# Reading a nanobody interface, mutation by mutation

The target is an Fe-S cluster protein, or possibly one domain of it, from a candidate-phylum bacterium.

Target sequence: MAILSADVYKEMILDLYKNPLHRGVLDPCDVWHRDGSMFCGDDITIFIRFGKGKIIEDISHSGHGCAISQAAVSLLTEHVKKKTKDDALHITNEQMVAMLGIPISPARMGCALLGLKALRGALEKET

Starting nanobody, numbered sequentially along its chain: EVQLVESGGGLVQAGGSLRLSCVASGISISNKQMAWYRQPPGNERDWVATILGDRTYYADSVKGRFTVSRDNAKNTLYLQMNSLEPEDTATYYCWDISDNIWGQGTLVTVSS

In silico complex, binder last:
């Protein structure tokens, strides 16, 4: 099994923290949802506009938090843009953690998964 | 049947250039987080470069010499390697990080 250095992704995580992808309030949007983490005090709001076929035509996030939660939501929103609602709902916790490319301790897991929790909340509001 | 297939490796003299290709089938690599890794003979895989959307990140040892890019129409990831050094000798692999899919690798040998 290949041994992957945790340090390889620190540059990416810091870059996404300083220069996030898809940050902002999306107006107009079809749905939005805010969620918070009791572990790190972070909060994230996800905004979604759907296009034809329930495609996620545009997506954004706002909020505040540590480098892990902010990088994770940047990675997540880039990953799901132009996917269907159904495809986005099938994203697993394990896939979200894999995108970060570093080991995530149990203490930091809530931060790593916060954006995904907010995404799921927003997707459930679409009818 | 999802596959990543690397090609373009070979023997090259120091100072030379090669372009590696990683062709994906069964999945789209558009906007995916993709990476190149390399495994020098007798050593572990080392990170080379990552592409995420339009952003790229490089290991210090290859900055300024290597460029990662992607062609969405051909569903292909590229690694342009310039100013090659003997220390760049390795098997190069592409990796779809979120789906944990590796290619089989392509060998690059740089002679002095």
């Amino acid at each position: 099994m290949a041994i992957l250095s945790a340090d390889v992704y620190k540059e990416m995580i810091l870059d996404l923290y300083k220069n996030p992808l898809h940050r902002g309030v999306l107006d107009p949007c079809d749905v939005w949802h805010r969620d918070g983490s009791m572990f790190c005090g972070d909060d994230i709001t996800i905004f979604i506009r759907f296009g034809k076929g329930k495609i996620i035509e545009d997506i954004s996030h706002s909020g505040h938090g540590c480098a892990i939660s902010q990088a994770a939501v940047s990675l997540l929103t880039e990953h799901v843009k132009k996917k269907t609602k159904d495809d986005a709902l099938h994203i697993t916790n394990e896939q979200m953690v894999a995108m970060l490319g570093i080991p995530i301790s149990p203490a930091r897991m809530g931060c790593a998964l916060l954006g995904l929790k907010a995404l799921r909340g927003a997707l459930e509001k679409e009818t | 049947e999802v596959q990543l297939v690397e090609s373009g490796g070979g023997l090259v003299q120091a100072g030379g250039s090669l372009r590696l290709s990683c062709v994906a089938s069964g999945i789209s690599i558009s906007n995916k987080q993709m990476a190149w890794y390399r495994q020098p003979p007798g050593n572990e895989r080392d990170w080379v470069a990552t592409i995420l959307g339009d952003r790229t990140y490089y290991a210090d040892s290859v900055k300024g010499r290597f460029t990662v890019s992607r062609d969405n129409a051909k569903n292909t990831l590229y690694l342009q390697m310039n100013s090659l050094e003997p220390e760049d000798t390795a098997t190069y692999y592409c990796w779809d990080i979120s789906d944990n899919i590796w290619g089989q690798g392509t060998l690059v040998t740089v002679s002095s």

All structures and binding outcomes here are computed predictions, untested by experiment.

## CDR2 and the neighbouring loops

Q: What does Arg55Phe + Ser98Asn do to the starting nanobody?

A: Predicted affinity decreases sharply, and no reliable binding pose emerges. In CDR2, Arg55 forms a salt bridge with target Asp15, hydrogen-bonds to the backbone of Asn19, and rests against Asn19 and Leu21. Phenylalanine offers neither the charge nor the hydrogen bond. That is a plausible cause, although Ser98, which meets target Met99 from CDR3, changes too.

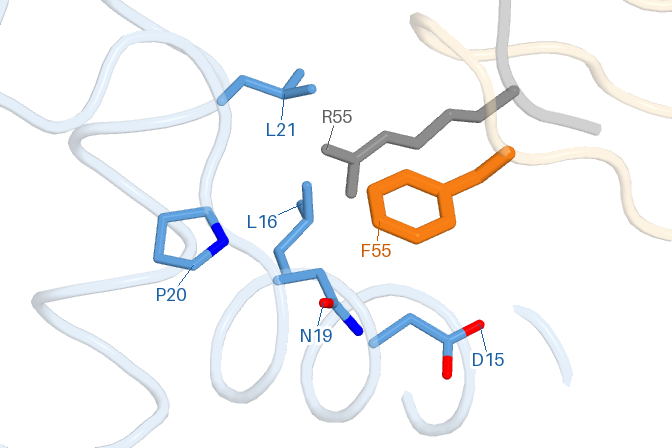
Arg55Phe beside target Asp15, Asn19 and Leu21, with the old side chain gray, the new one orange and the target's residues blue. Only one of the repeated predictions is pictured each time, with dashes for its possible hydrogen bonds; the description keeps to bonds found in a majority of the models.

Q: How does Leu52Tyr + Asp99Asn fare?

A: It brings a large decrease in predicted affinity and leaves the docking uncertain. The binder's Leu52 sits in a hydrophobic patch of target Leu16, Leu21 and Leu75, where a bulky tyrosine may not fit. Asp99 in CDR3 only grazes target Gln95, but losing its charge could also matter.

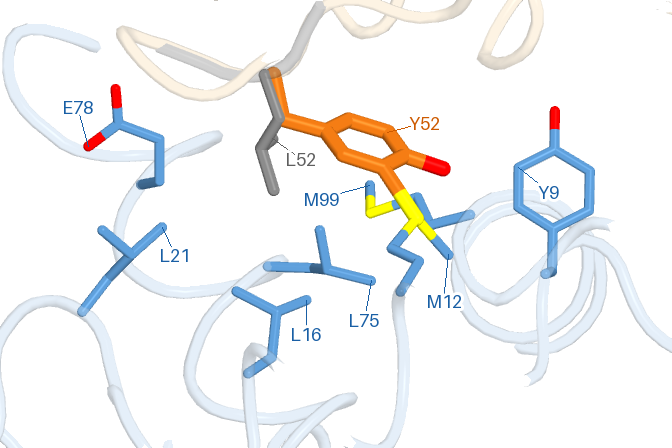
Leu52Tyr near target Leu16, Leu21 and Leu75.

Q: What happens with Gln33Val + Tyr57Ser?

A: Predicted affinity again decreases steeply, with no dependable pose. Gln33 in CDR1 hydrogen-bonds to the backbone of target Met99, which valine's side chain cannot do. Tyr57 in CDR2 lies along the target helix bearing Glu11, Met12 and Asp15, and hydrogen-bonds to Asp15. Serine is probably too short to replace it.

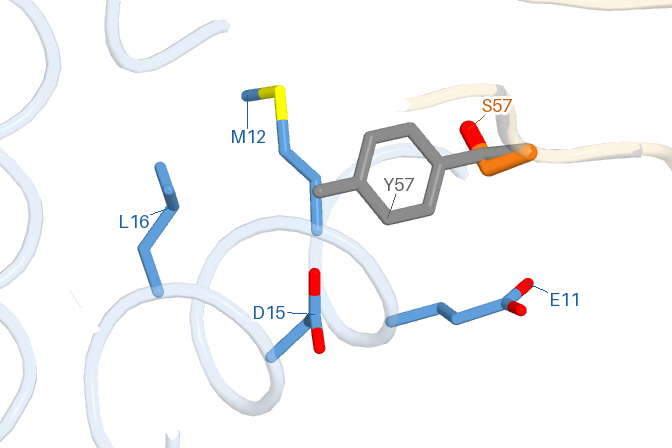
Tyr57Ser, overlaid on the earlier design's pose, with target Glu11, Met12 and Asp15.

Q: And Gly53Ala + Trp95Leu?

A: Predicted affinity increases, and this pair becomes the current lead. Gly53 in CDR2 only brushed target Glu78, whereas alanine's methyl group settles against target Leu21. In CDR3, Trp95 had a marginal contact with target Leu4, and leucine makes no lasting one. The added hydrophobic packing is an appealing explanation, but neither mutation is tested alone.

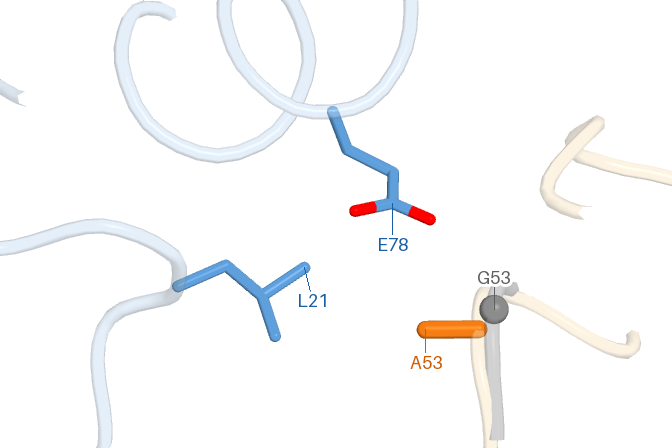
Gly53Ala with target Leu21 and Glu78.

## Binder positions 33, 55 and 57

Q: What does Gln33Trp do to the current lead?

A: The result is a large decrease in predicted affinity. Tryptophan trades the hydrogen bond to the target's Met99 backbone for packing against Tyr9, Met12, Leu75 and Met99.

Elsewhere, binder Tyr37 and Leu95 pick up target Ile3, and Tyr37 hydrogen-bonds to the Leu4 backbone. Meanwhile Leu52 loses target Leu75, Ser98 loses target Met99, and the salt bridge from framework Lys63 to target Glu11 breaks. The big ring seems to shift the whole binder.

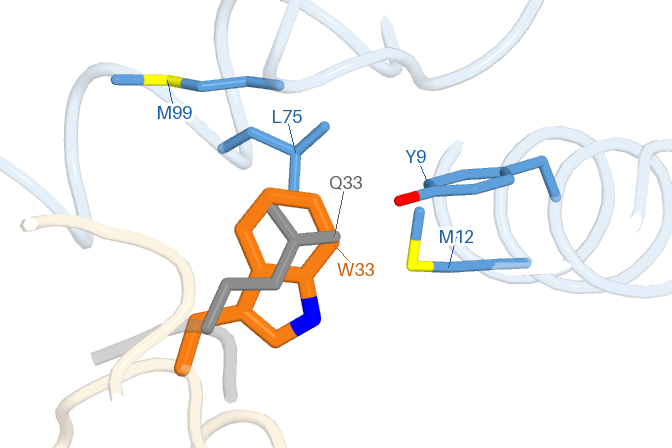
Gln33Trp among target Tyr9, Met12, Leu75 and Met99.

Q: What about Gln33Met?

A: Predicted affinity decreases. Methionine is close to glutamine in size and nestles against target Met12, Leu75 and Met99, but it gives up the backbone hydrogen bond. Hydrophobic contact apparently does not make up for that polar link.

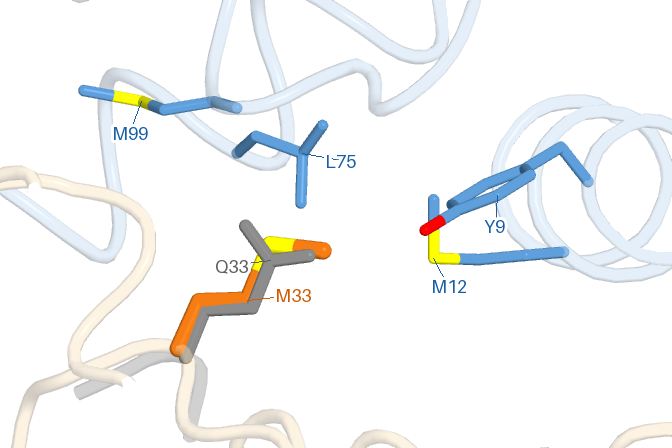
Gln33Met with target Met12, Leu75 and Met99.

Q: How does the binder respond to Arg55Gln + Tyr57Phe?

A: Its predicted affinity decreases heavily, and it cannot be placed on the target with confidence. Both mutations look conservative, yet glutamine lacks the charge for the salt bridge to target Asp15, and phenylalanine lacks the hydroxyl that bonds to the same residue. Weakening that carboxylate's partners together probably accounts for the loss.

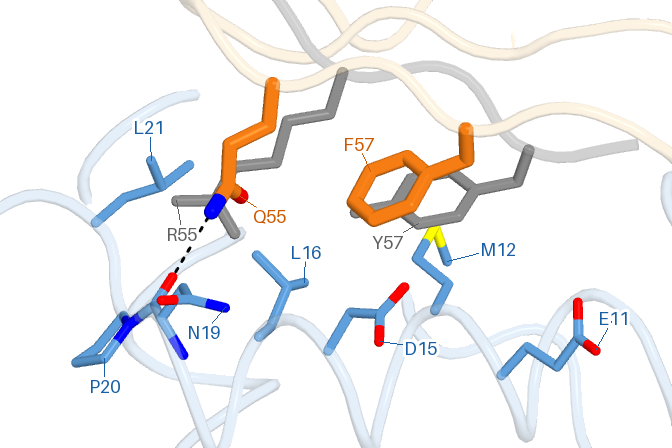
Arg55Gln + Tyr57Phe around target Met12, Asp15 and Asn19.

Q: Where does Gln33Arg leave the design?

A: Predicted affinity decreases relative to the current lead. Arginine keeps the hydrogen bond to the target's Met99 backbone and adds contact with Met12, while binder Ser98 loses its hold on Met99. The hydrogen bond alone is evidently not enough. A long, charged side chain may suit this largely hydrophobic spot less well than neutral glutamine.

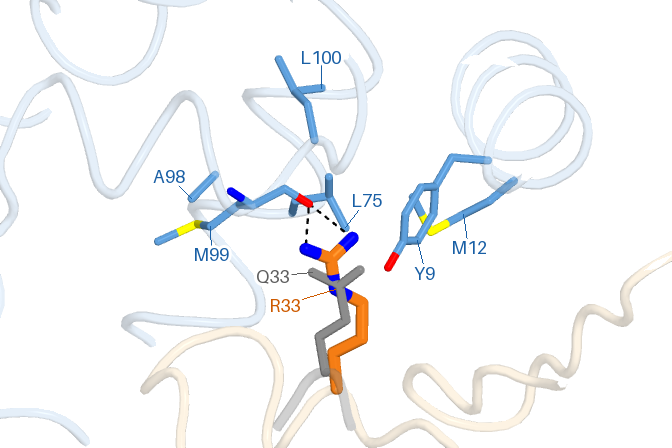
Gln33Arg near target Met12 and Met99.

## CDR2 and the target's leucine patch

Q: What comes of Leu52Met + Arg55His?

A: A steep decrease in predicted affinity, without a trustworthy pose. Methionine preserves the hydrophobic character facing target Leu16, Leu21 and Leu75, though its shape differs. Histidine is shorter than arginine and mostly neutral, so it is unlikely to reproduce the salt bridge to target Asp15. Either mutation could contribute.

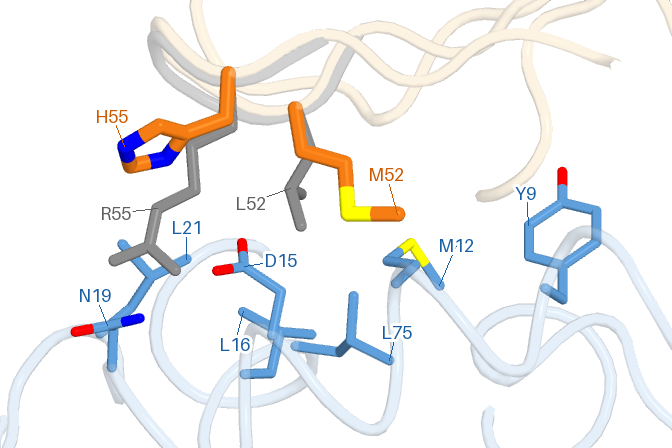
Leu52Met + Arg55His, overlaid on the earlier design's pose, with target Asp15, Leu16, Leu21 and Leu75.

Q: How about Ala53Ile + Arg55Ser?

A: Predicted affinity decreases by a wide margin, and the binding mode is unresolved. Isoleucine puts a branched chain where a methyl group met target Leu21, which may crowd the site. Serine has little prospect of spanning target Asp15 and Asn19 as arginine does.

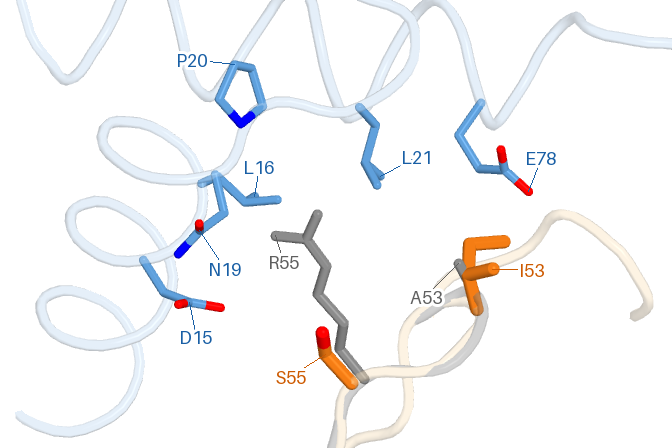
Ala53Ile + Arg55Ser near target Asp15, Asn19, Leu21 and Glu78.

Q: What is the effect of Arg55Ile + Tyr58Gly?

A: Here too predicted affinity decreases sharply, with no convincing placement. Isoleucine cannot make arginine's polar bonds to target Asp15 and Asn19. Tyr58 only skims target Glu11, although glycine might loosen this end of CDR2. Every replacement of Arg55 so far comes with a second mutation, but their shared outcome suggests that the arginine matters.

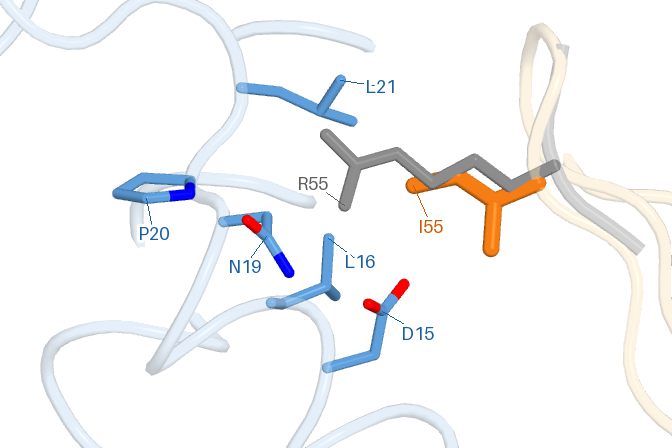
Arg55Ile, overlaid on the earlier design's pose, with target Asp15, Asn19 and Leu21.

Q: What follows from Leu52Val + Ile97Val?

A: Predicted affinity increases, so both valines enter the current lead. Val52 keeps target Leu75 but lets go of Leu16 and Leu21. In CDR3, Val97 stays in faint contact with target Ala98 and Met99 and no longer reaches Tyr9. These reduced contacts do not explain the gain. Smaller side chains may let the loops settle more comfortably, but that is a guess.

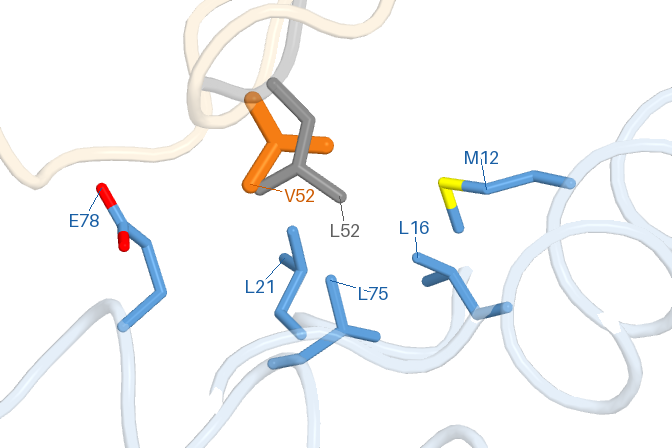
Leu52Val with target Leu16, Leu21 and Leu75.

## Binder positions 31, 50 and 57

Q: How does Asn31Asp + Tyr57Arg compare with the current lead?

A: Predicted affinity decreases greatly, and no pose is well supported. Asn31 in CDR1 leans on target Lys81 and hydrogen-bonds to its backbone. Aspartate loses the amide donor and brings negative charge near target Glu78. Arginine at 57 could in principle pair with target Asp15, but it lacks the aromatic ring that covers Met12.

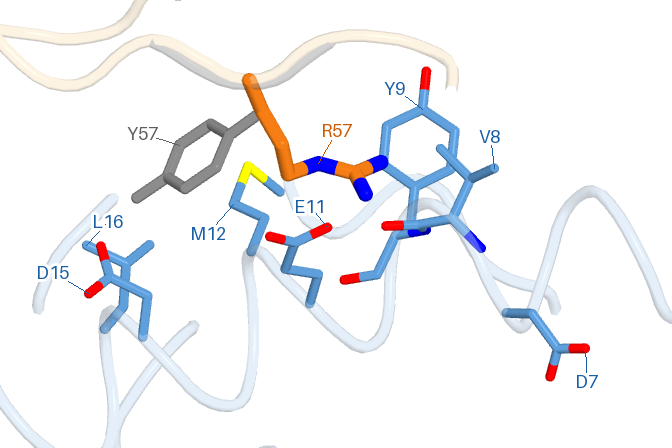
Tyr57Arg, overlaid on the earlier design's pose, near target Glu11, Met12 and Asp15.

Q: And if the pair is Asn31Arg + Tyr57Leu?

A: There is a large decrease in predicted affinity. Arg31 leaves target Lys81 for a salt bridge with Glu78, and binder Lys32 is no longer close to the like-charged target Lys83. Both changes look helpful. However, Leu57 retains only target Met12, losing both the packing and the hydrogen bond at Asp15, which may outweigh them.

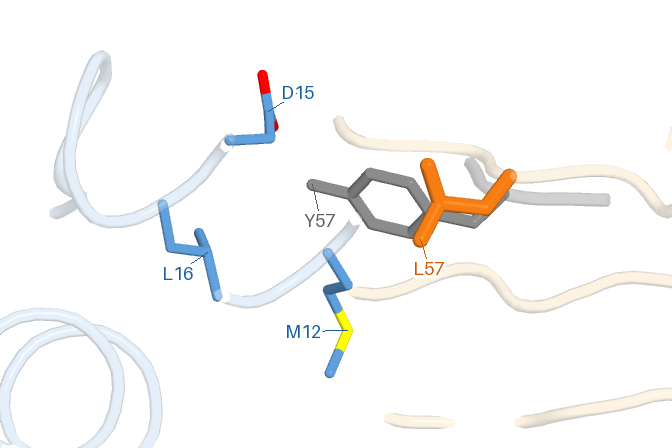
Tyr57Leu beside target Met12 and Asp15.

Q: What does Tyr57His do by itself?

A: Predicted affinity decreases. Histidine still lies against target Met12 and Asp15, still hydrogen-bonds to Asp15, and also reaches Glu11, so the contacts give no clear reason. Tyrosine's larger ring and longer reach may simply fit the helix better.

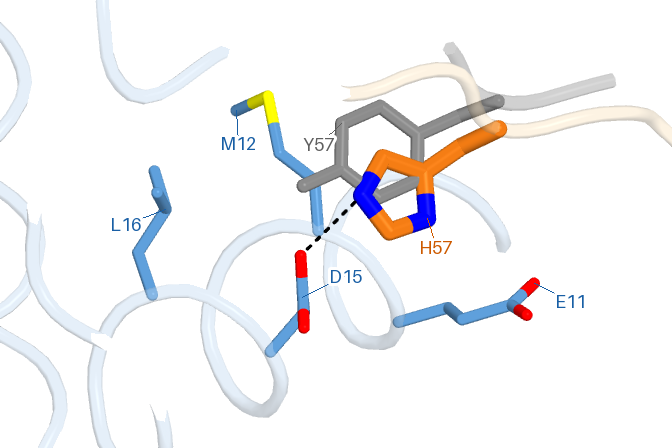
Tyr57His along target Glu11, Met12 and Asp15.

Q: How does Thr50Asp + Tyr57Asn turn out?

A: It causes a major decrease in predicted affinity, and the pose becomes uncertain. Thr50 in CDR2 sits just within reach of target Met12, a poor neighbour for a carboxylate. Asparagine at 57 can form hydrogen bonds but has no ring to lay over Met12 and Asp15. Both changes plausibly hurt.

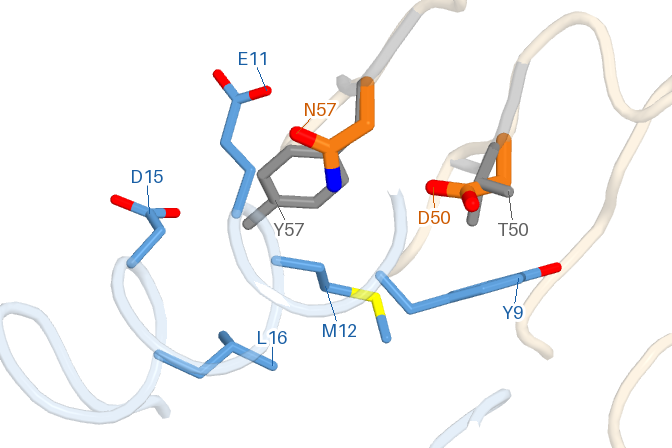
Thr50Asp + Tyr57Asn, overlaid on the earlier design's pose, with target Glu11, Met12 and Asp15.

Q: What changes with Asn31His?

A: Predicted affinity increases, making this the current lead. Histidine exchanges the hydrogen bond to the target's Lys81 backbone for one to Glu78, and rests against both Lys81 and Lys82. Framework Tyr37 also regains contact with target Leu4. A polar ring seems well suited to bonding with the acid while lying along the lysines' hydrocarbon stems.

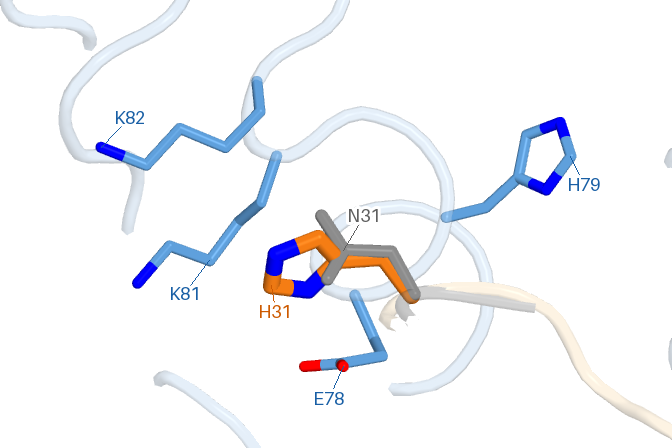
Asn31His with target Glu78, Lys81 and Lys82.

## The start of CDR3 and the end of CDR2

Q: What does Leu95Tyr do?

A: Predicted affinity is essentially unchanged, and the current lead keeps leucine. Neither side chain makes a persistent contact with the target, which probably explains why the swap matters so little.

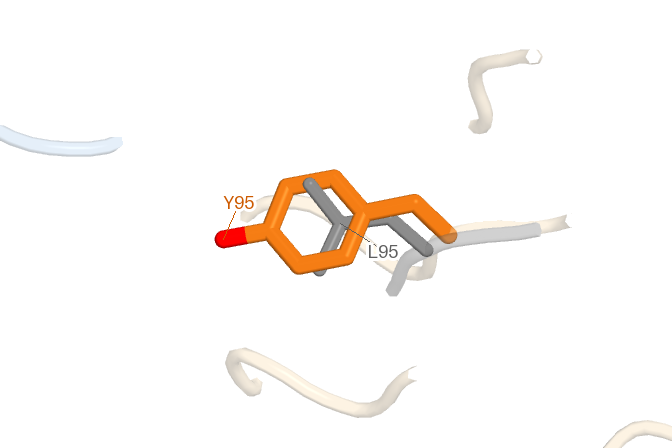
Leu95Tyr, with no target residue near enough to be drawn.

Q: How does Tyr58Gln fare?

A: Predicted affinity holds about level, so tyrosine stays. Both side chains only brush target Glu11, suggesting that this aromatic ring adds little to the interface.

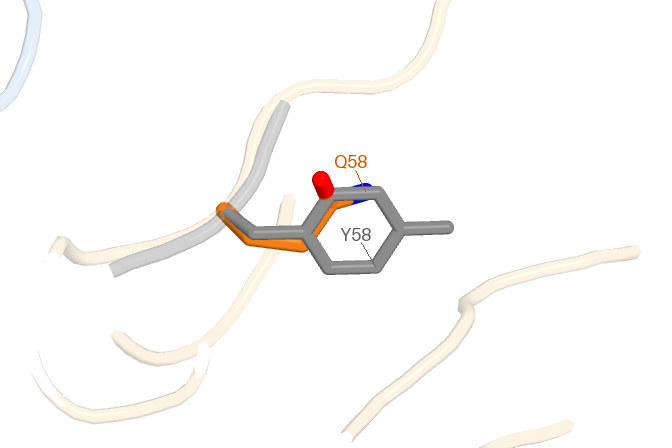
Tyr58Gln, with no target residue close enough to show.

## The interface as a whole

The best design carries Asn31His + Leu52Val + Gly53Ala + Trp95Leu + Ile97Val. Its predicted affinity is far higher than the starting nanobody's, and its interface is modelled with confidence.

Final sequence: EVQLVESGGGLVQAGGSLRLSCVASGISISHKQMAWYRQPPGNERDWVATIVADRTYYADSVKGRFTVSRDNAKNTLYLQMNSLEPEDTATYYCLDVSDNIWGQGTLVTVSS

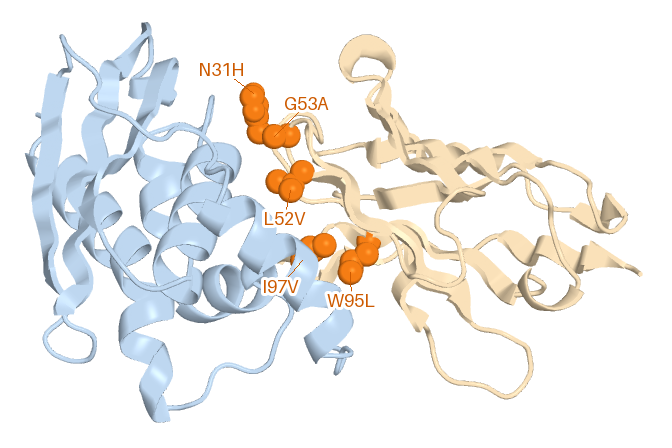
The whole final complex, with the target pale blue, the binder pale orange and the side chains that differ from the start as orange spheres.

The predictions favor a binder that grips target Asp15 with a long cation and a hydroxyl-bearing ring. Arg55 supplies the salt bridge and reaches the target's Asn19 backbone, while Tyr57 bonds to Asp15 and covers Glu11 and Met12. Every variant that replaces either scores lower in predicted affinity, though only Tyr57His is tested alone.

At binder position 33, they favor neutral glutamine bonded to the target's Met99 backbone, and at 31, histidine between target Glu78, Lys81 and Lys82. Small hydrophobic side chains appear to suit the leucine patch, with Val52 on target Leu75 and Ala53 on Leu21, although each arrives with a partner mutation.

Around this core, framework Tyr37, Trp47 and Lys63 meet target Leu4, Val8 and Glu11, respectively, and CDR3's Ser98 and Asp99 meet target Met99 and Gln95. Binder positions 58 and 95 tolerate at least some variation.

The predictions argue against bulky, hydrophobic or charged replacements at 33, and more tentatively against large side chains at 52 and 53 or an acid at 50. Above all, they favor leaving the partners of target Asp15 intact.